Substitutions in a minibinder against Thermovirga RsfS

A tryptophan on a β-strand, with leucines and other aromatic residues around it, marks the design site on the ribosomal silencing factor RsfS from Thermovirga. Nothing here is measured in the lab: the structures are computed, and each effect is judged by how a prediction rates the interface.

Target sequence: MSITENSEVSRIVSTLIDKQGEDLVVIDLSSKSYLADFFVLATANSDVHKDTLVEYTKDLLEEMGMTYRVEGESTSNWVLIDAGIIVVHIFSRQGRDFYRLENLWSSCPIHHFSDPV

Starting binder, 67 residues: SEEELSEEEREELLRRVEVLVRVVREDFPPGSIMRRVLLAGLRVIKENYNPDGVQTAVDQIIGLLSQ

Modelled complex:
Amino acid sequence: MSITENSEVSRIVSTLIDKQGEDLVVIDLSSKSYLADFFVLATANSDVHKDTLVEYTKDLLEEMGMTYRVEGESTSNWVLIDAGIIVVHIFSRQGRDFYRLENLWSSCPIHHFSDPV
Amino acid sequence: SEEELSEEEREELLRRVEVLVRVVREDFPPGSIMRRVLLAGLRVIKENYNPDGVQTAVDQIIGLLSQ
Repeated sequence: MSITENSEVSRIVSTLIDKQGEDLVVIDLSSKSYLADFFVLATANSDVHKDTLVEYTKDLLEEMGMTYRVEGESTSNWVLIDAGIIVVHIFSRQGRDFYRLENLWSSCPIHHFSDPV
Repeated sequence: SEEELSEEEREELLRRVEVLVRVVREDFPPGSIMRRVLLAGLRVIKENYNPDGVQTAVDQIIGLLSQ
């Protein structure tokens, strides 16, 4: 299933963009890994913004009837929300630059999203 | 695609692999999802880059982390 055909991924991306998440990226891992089909990456500009993006993501997953687990939620540079076939990664700027997670998966299809209008 | 790495790209890849191995060992306990994400990414790097020195080093590091 392509990124444009997955309604859950599309809704998560739209929510993160609407809430001013930066550097939105979706990685299609389905041909390379059994961890998930998609990673959604976003960057926050402050701890409060990171917490806000995390909470909106949790609320949306619950609305869609998806179960999830969260790691790194306290003051870490990386919060991971594992919803099974979709894993959402919310970074501080420092965490995004340190981990460069998308570079590990550069052989997979990667879709970059613009900032909100 | 799977292209040959330049010497500069290879050195940067090895440096990043070493940093991530240390982070996984020190900061992420066995069983954490973050640890599994990092290890899976390192495995994808191994499978898609084939310069001799890089692939061997990545294999050794991933093997150590998988124990």

In the starting model, binder helix 2 lies across target Trp78 and its neighbours, running from Glu71 and Asp82 towards Leu104 and Trp105. Binder helix 1 meets target Phe98, Tyr99 and Arg100. Every trial makes substitutions in the parent, the best binder up to that point, and is compared with it. They are carried forward only where a new parent is named.

Trial 1. F28A+R36K comes out behind in the prediction. Phe28, in the binder loop before helix 2, rests against target Trp78 and Tyr99, whereas alanine keeps no stable contact. Arginine and lysine at position 36 both only graze target Leu35, so the missing aromatic ring is the likelier cause.

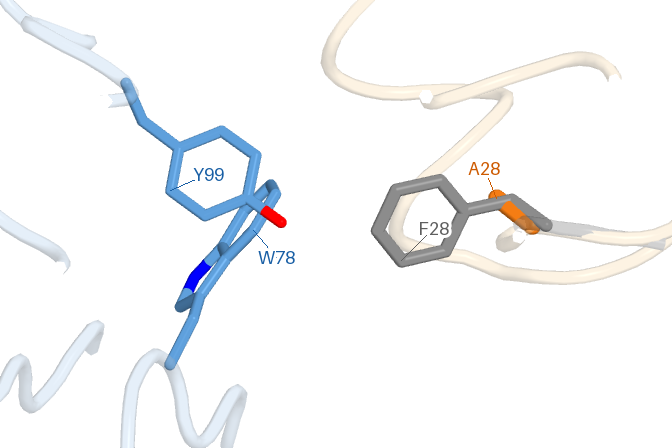
F28A beside target Trp78 and Tyr99, with the old side chain in gray, the new one in orange and target residues in blue. These views use one predicted model apiece and draw its polar contacts as dashes; some don't hold up in repeat predictions, and the text doesn't count them.

Trial 2. R36M+G41A is predicted to be neutral. On helix 2, methionine stays as marginal to target Leu35 as arginine is. The added methyl of Ala41 turns a glancing approach to target Leu104 and Trp105 into packing. There seems to be room for it, but the pair brings no net gain.

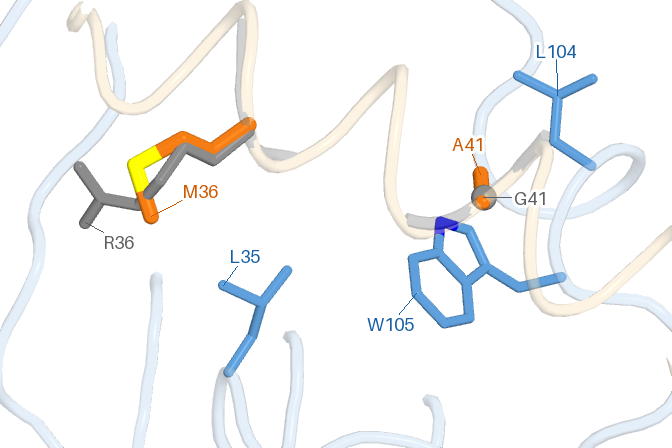
G41A and R36M with target Leu35, Leu104 and Trp105.

Trial 3. With E2Y+L38E, predicted affinity falls sharply, and the binder can no longer be placed reliably. In the parent, Glu2 has no lasting target contact, while Leu38 on helix 2 lies against target Trp78. The probable problem is the cost of stripping water from a carboxylate in this hydrophobic patch.

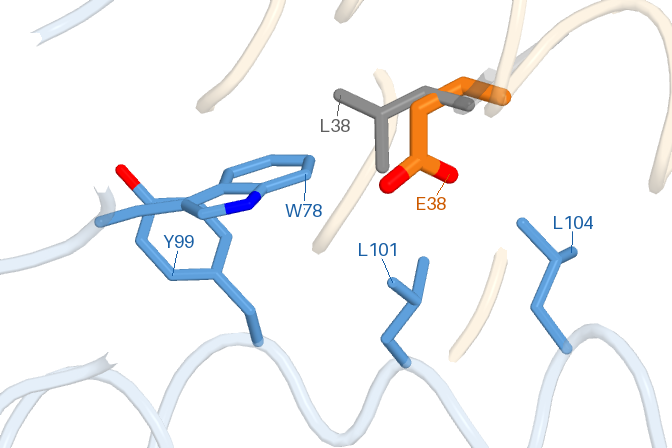
L38E with target Trp78, Tyr99, Leu101 and Leu104.

Trial 4. E2N+I45E is expected to hurt binding. Position 2 stays free of the target with either residue. Ile45 on helix 2 packs against target Leu104, but glutamate only brushes Asn103, Leu104 and Ser106, and binder Asn48 loses its hydrogen bond to target Lys32. This suggests that position 45 is better kept nonpolar.

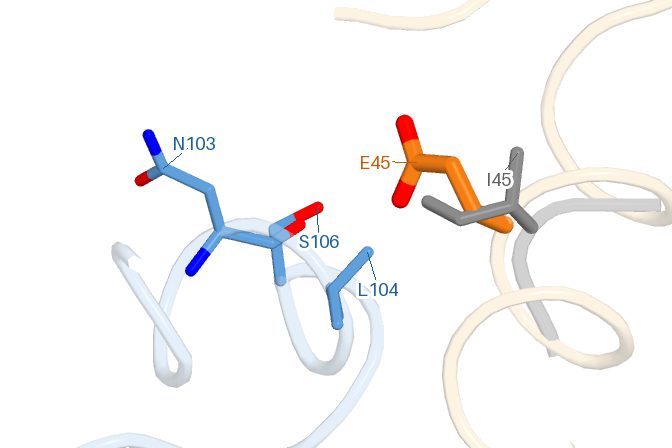
I45E near target Asn103, Leu104 and Ser106.

Trial 5. R16N+N48A leaves predicted affinity about level. Arg16 on helix 1 hydrogen-bonds to the backbone of target Tyr99 and Arg100, and Asn48 on helix 2 to target Lys32 and Ser107. Both replacements make only faint contact. These bonds may be worth little, or their loss may be offset by removing a positive charge from beside target Arg100.

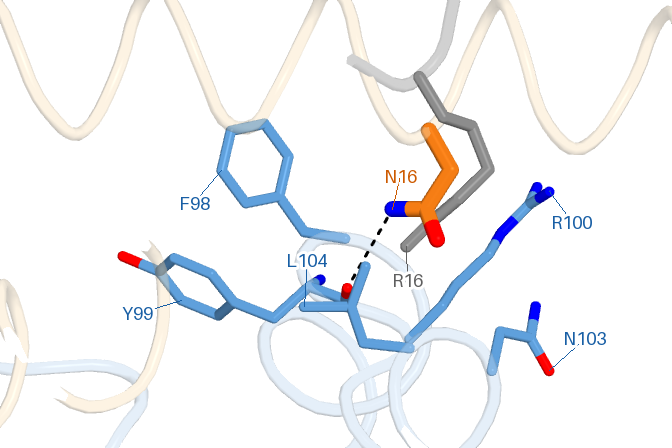
R16N with target Phe98, Tyr99, Arg100 and Asn103.

Trial 6. R16M+V37Q comes out far behind in the prediction, with no dependable model of the complex. The parent's Val37, on helix 2, nestles among target Phe39, Trp78, His89 and Leu101. Since trial 5 tolerates the loss of Arg16, suspicion falls on glutamine, which is probably too long and polar for this pocket.

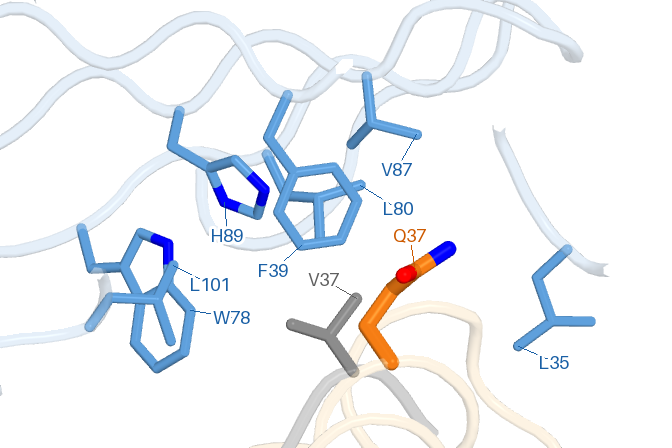
V37Q among target Phe39, Trp78, His89 and Leu101.

Trial 7. With L20A+V44L, predicted affinity rises, and this design becomes the parent. Leu44 on helix 2 keeps valine's contact with target Trp105 and also reaches Lys32. On helix 1, Leu20 touches target Leu104, whereas Ala20 meets Tyr99. Binder Leu13, Val17 and Val24 gain contacts with target Asn103, Leu104 and Tyr99, respectively, perhaps because the smaller residue lets the helix settle differently. The gains apparently outweigh losing the salt bridge from binder Glu12 to target Arg100 and the contact of binder Phe28 with target Trp78.

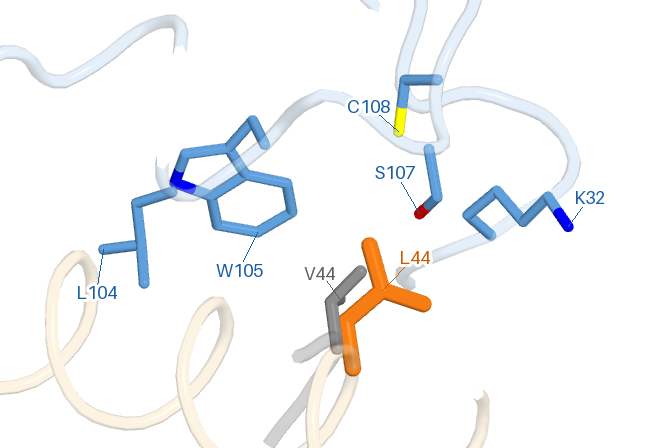
V44L with target Lys32, Leu104, Trp105 and Ser107.

Trial 8. The modelled interaction gets weaker with F28D+I33M. Phe28 now lies against target Glu71 and Gly72, and aspartate gives up those contacts, plausibly because it is short and shares the glutamate's charge. On helix 2, Met33 keeps isoleucine's backbone hydrogen bond to target Glu71 and its contacts with Leu80 and Asp82, but trades packing against Glu71 for Leu35. Either substitution could be responsible.

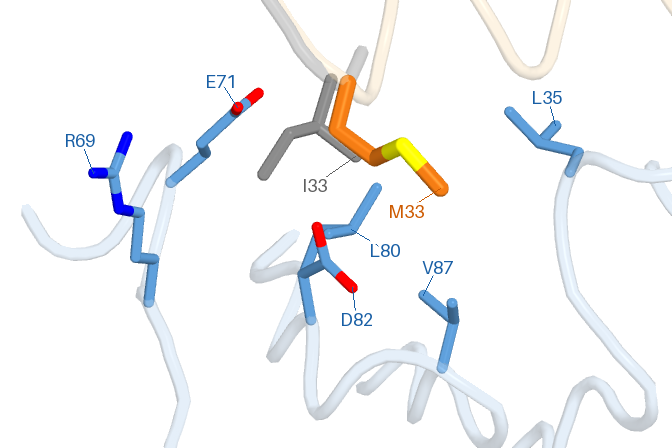
I33M with target Leu35, Glu71, Leu80 and Asp82.

Trial 9. R16A+R36E is predicted to be deleterious. The two arginines sit near like charges, target Arg100 and Arg69 respectively, but Ala16 loses hold of the target and Glu36 only skims Leu35, forming no salt bridge. The binder shifts, and its Leu13, Val17 and Val19 lose their packing. Relieving repulsion seems insufficient when helix 1 loses contacts as well.

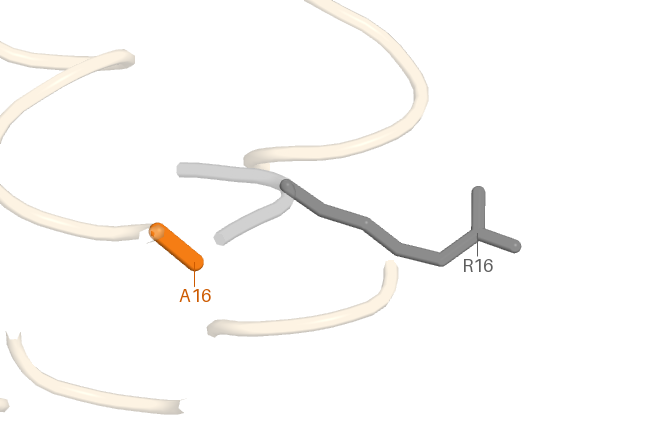
R16A, with the old binder laid onto the new pose.

Trial 10. Predicted affinity falls with L13Y+A20F, both on helix 1. Tyr13 loses leucine's contact with target Asn103. Phe20 touches target Phe98 as well as Tyr99, but binder Arg16, Val17 and Val24 all lose packing. A reasonable inference is that the larger rings keep the rest of the helix from fitting closely.

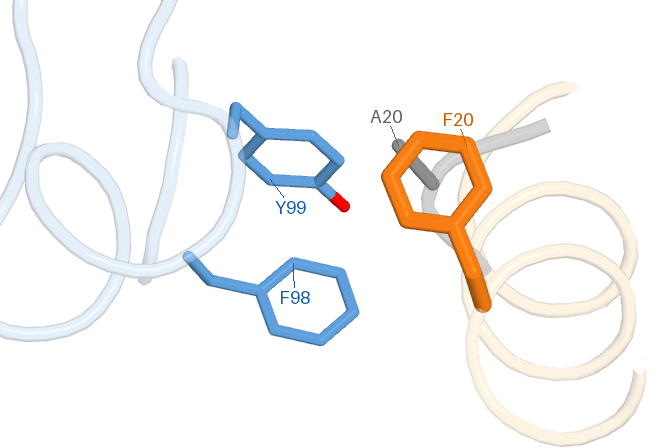
A20F beside target Phe98 and Tyr99.

Trial 11. R16D+V19E comes out ahead in the prediction and gives the new parent. Asp16 replaces a like-charge pairing with a salt bridge to target Arg100, while Glu19 lies against target Phe98 as valine does. Binder Leu13, Leu38 and Leu42 gain contacts with target Arg100, Trp78 and Leu104, respectively, although binder Val17 and Ile45 leave Leu104. The charge reversal is the most direct explanation, but it is not tested alone.

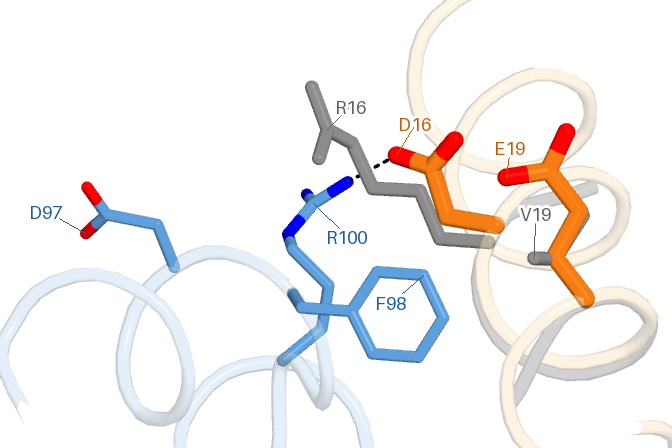
R16D and V19E with target Asp97, Phe98 and Arg100.

Trial 12. With M34R+S66R, the modelled interaction gets much weaker. Position 66 on helix 3 has no settled contact either way. Arg34 on helix 2 retains methionine's contacts with target Glu71, Trp78 and Leu80, adding a salt bridge to Glu71 and hydrogen bonds to Ser76 and the Trp78 backbone. However, the binder moves, losing its Leu13 contacts and its Asp16 salt bridge. The local gains appear to come at the expense of helix 1.

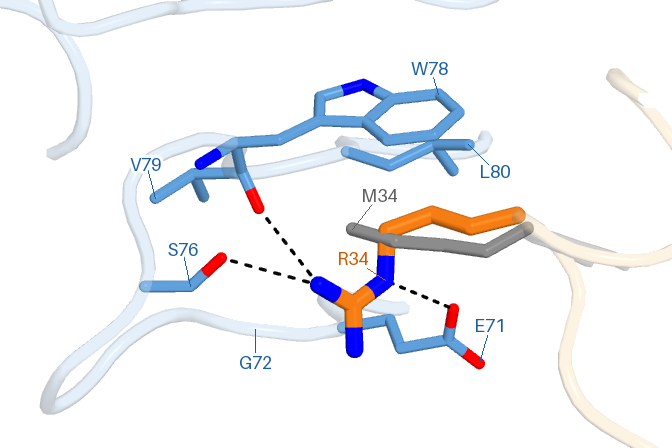
M34R with target Glu71, Ser76, Trp78 and Leu80.

Trial 13. A40F+L42I is expected to hurt binding severely. On helix 2, Phe40 adds target Leu35 to alanine's contact with Trp105, while Ile42 scarcely reaches target Leu104, which leucine packs against. These contacts do not explain so large a drop. Crowding by the ring and a poorer fit of the β-branched isoleucine are both possible.

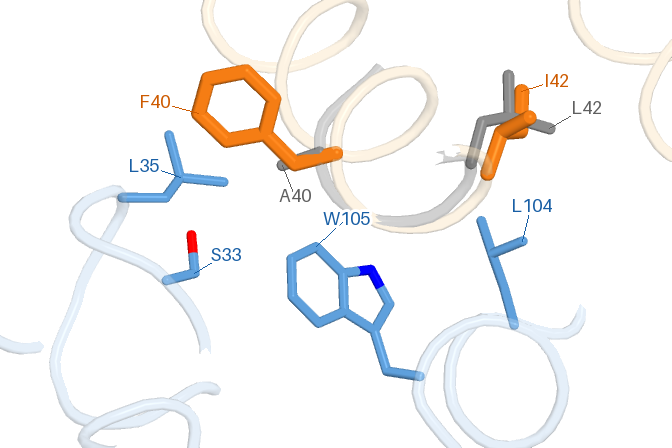
A40F and L42I with target Ser33, Leu35, Leu104 and Trp105.

Trial 14. E11M+I33T is predicted to be beneficial, and the result becomes the parent. Position 11 on helix 1 makes no consistent contact before or after. Thr33 keeps the backbone hydrogen bond to target Glu71 and the packing against Leu80 and Asp82, and adds a hydrogen bond to Asp82. Threonine probably suits this mixed surface by offering a hydroxyl to the acid and a methyl to the leucine. Elsewhere, binder Glu2 gains contact with target Ser106.

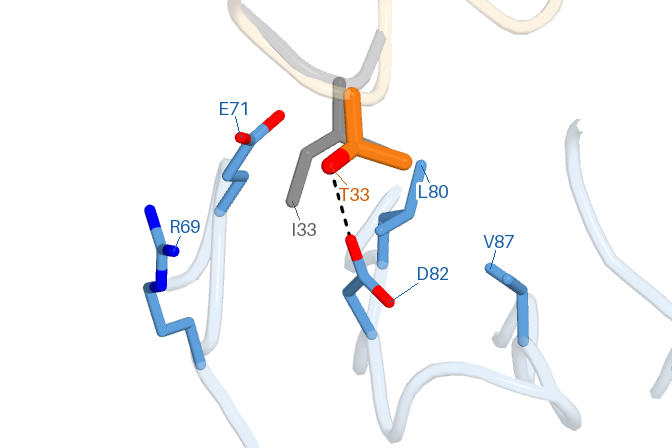
I33T with target Glu71, Leu80 and Asp82.

Trial 15. Predicted affinity falls steeply with L13Q+T33N. Gln13 exchanges leucine's packing against target Arg100 and Asn103 for a hydrogen bond to the Asn103 backbone. Asn33 keeps threonine's partners and adds a hydrogen bond to target Glu71, but binder Phe28 loses that glutamate and binder Val37 loses its backbone bond to target Trp105. The new polar contacts seem a poor exchange, though the two effects cannot be separated.

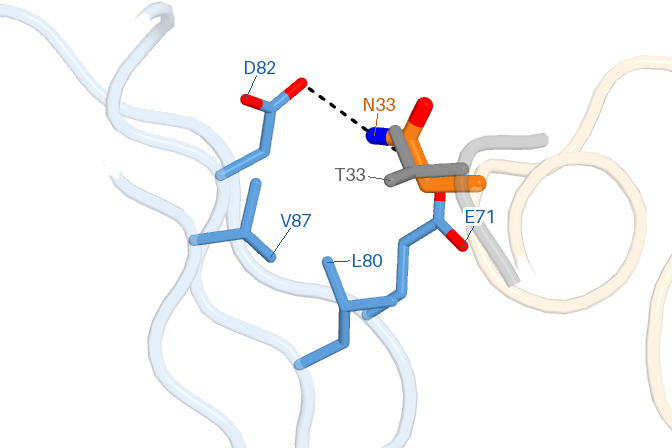
T33N with target Glu71, Leu80, Asp82 and Val87.

Trial 16. N50S+Q60R makes no appreciable difference to the prediction. Position 50, in the loop after helix 2, and position 60, on helix 3, have no persistent target contact with either the old or the new residues, which fits the result.

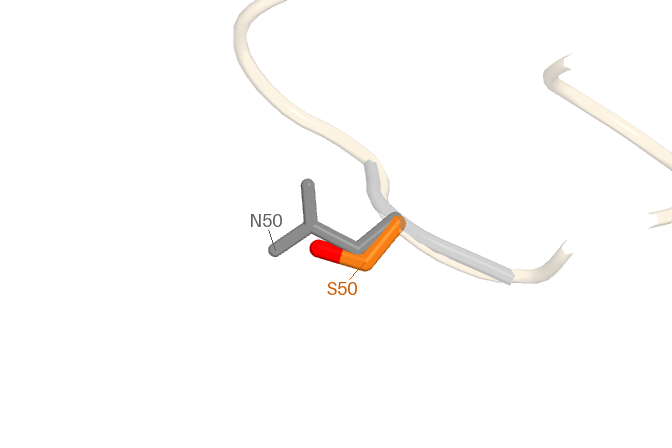
N50S, with no target residue close enough to be drawn.

Trial 17. E2Q+L13M comes out behind in the prediction. Gln2, near the binder's N-terminus, loses the contact with target Ser106. Met13 keeps target Asn103 but touches Leu104 in place of Arg100. Binder Val37 also loses target Trp78, and binder Asn48 its hydrogen bond to target Ser107, so the cost may be partly indirect.

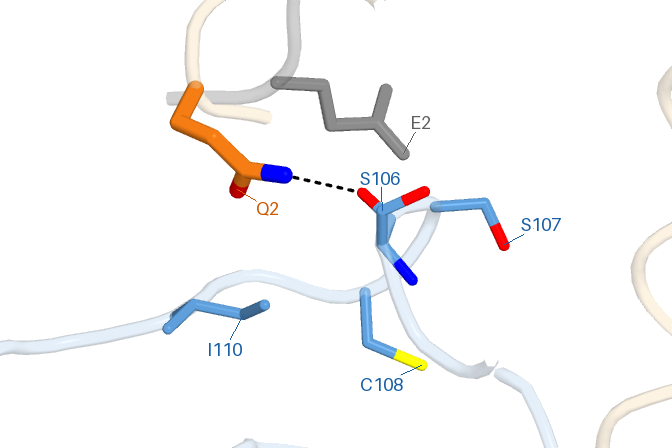
E2Q near target Ser106, Ser107, Cys108 and Ile110.

The best design overall is that of trial 14. It carries E11M+R16D+V19E+L20A+I33T+V44L, comes out far ahead of the start in the prediction, and has a confidently modelled interface.

Final sequence: SEEELSEEERMELLRDVEEAVRVVREDFPPGSTMRRVLLAGLRLIKENYNPDGVQTAVDQIIGLLSQ

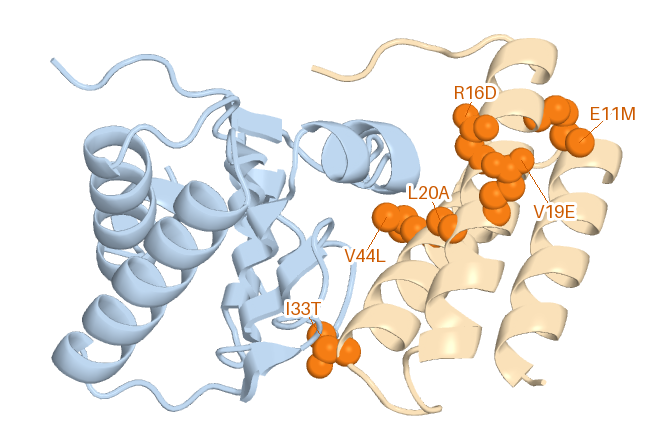
The whole final complex, with the target in pale blue, the binder in pale orange and side chains that differ from the start as orange spheres.

What this target wants is inferred from paired substitutions, so single positions carry some doubt. The predictions favor a largely hydrophobic face on binder helix 2: Met34 against target Trp78 and Leu80, a compact Val37 in the pocket beside Trp78, and a nonpolar residue at 38. Further along, they favor a small Ala40 and a longer Leu44 against target Trp105, with binder Leu42 and Ile45 covering target Leu104. At position 33, threonine does best, combining packing with a hydrogen bond to target Asp82.

On binder helix 1, the predictions favor leucine at 13, an aspartate at 16 to pair with target Arg100, and a small residue at 20 against target Tyr99. Binder Glu19 and Val23 cover target Phe98, and the following loop is best left with its aromatic Phe28. They disfavor polar or charged replacements at binder positions 34, 37, 38 and 45, bulky rings at 13, 20 and 40, and extra hydrogen bonds or salt bridges that come with a poorer fit across the rest of the interface.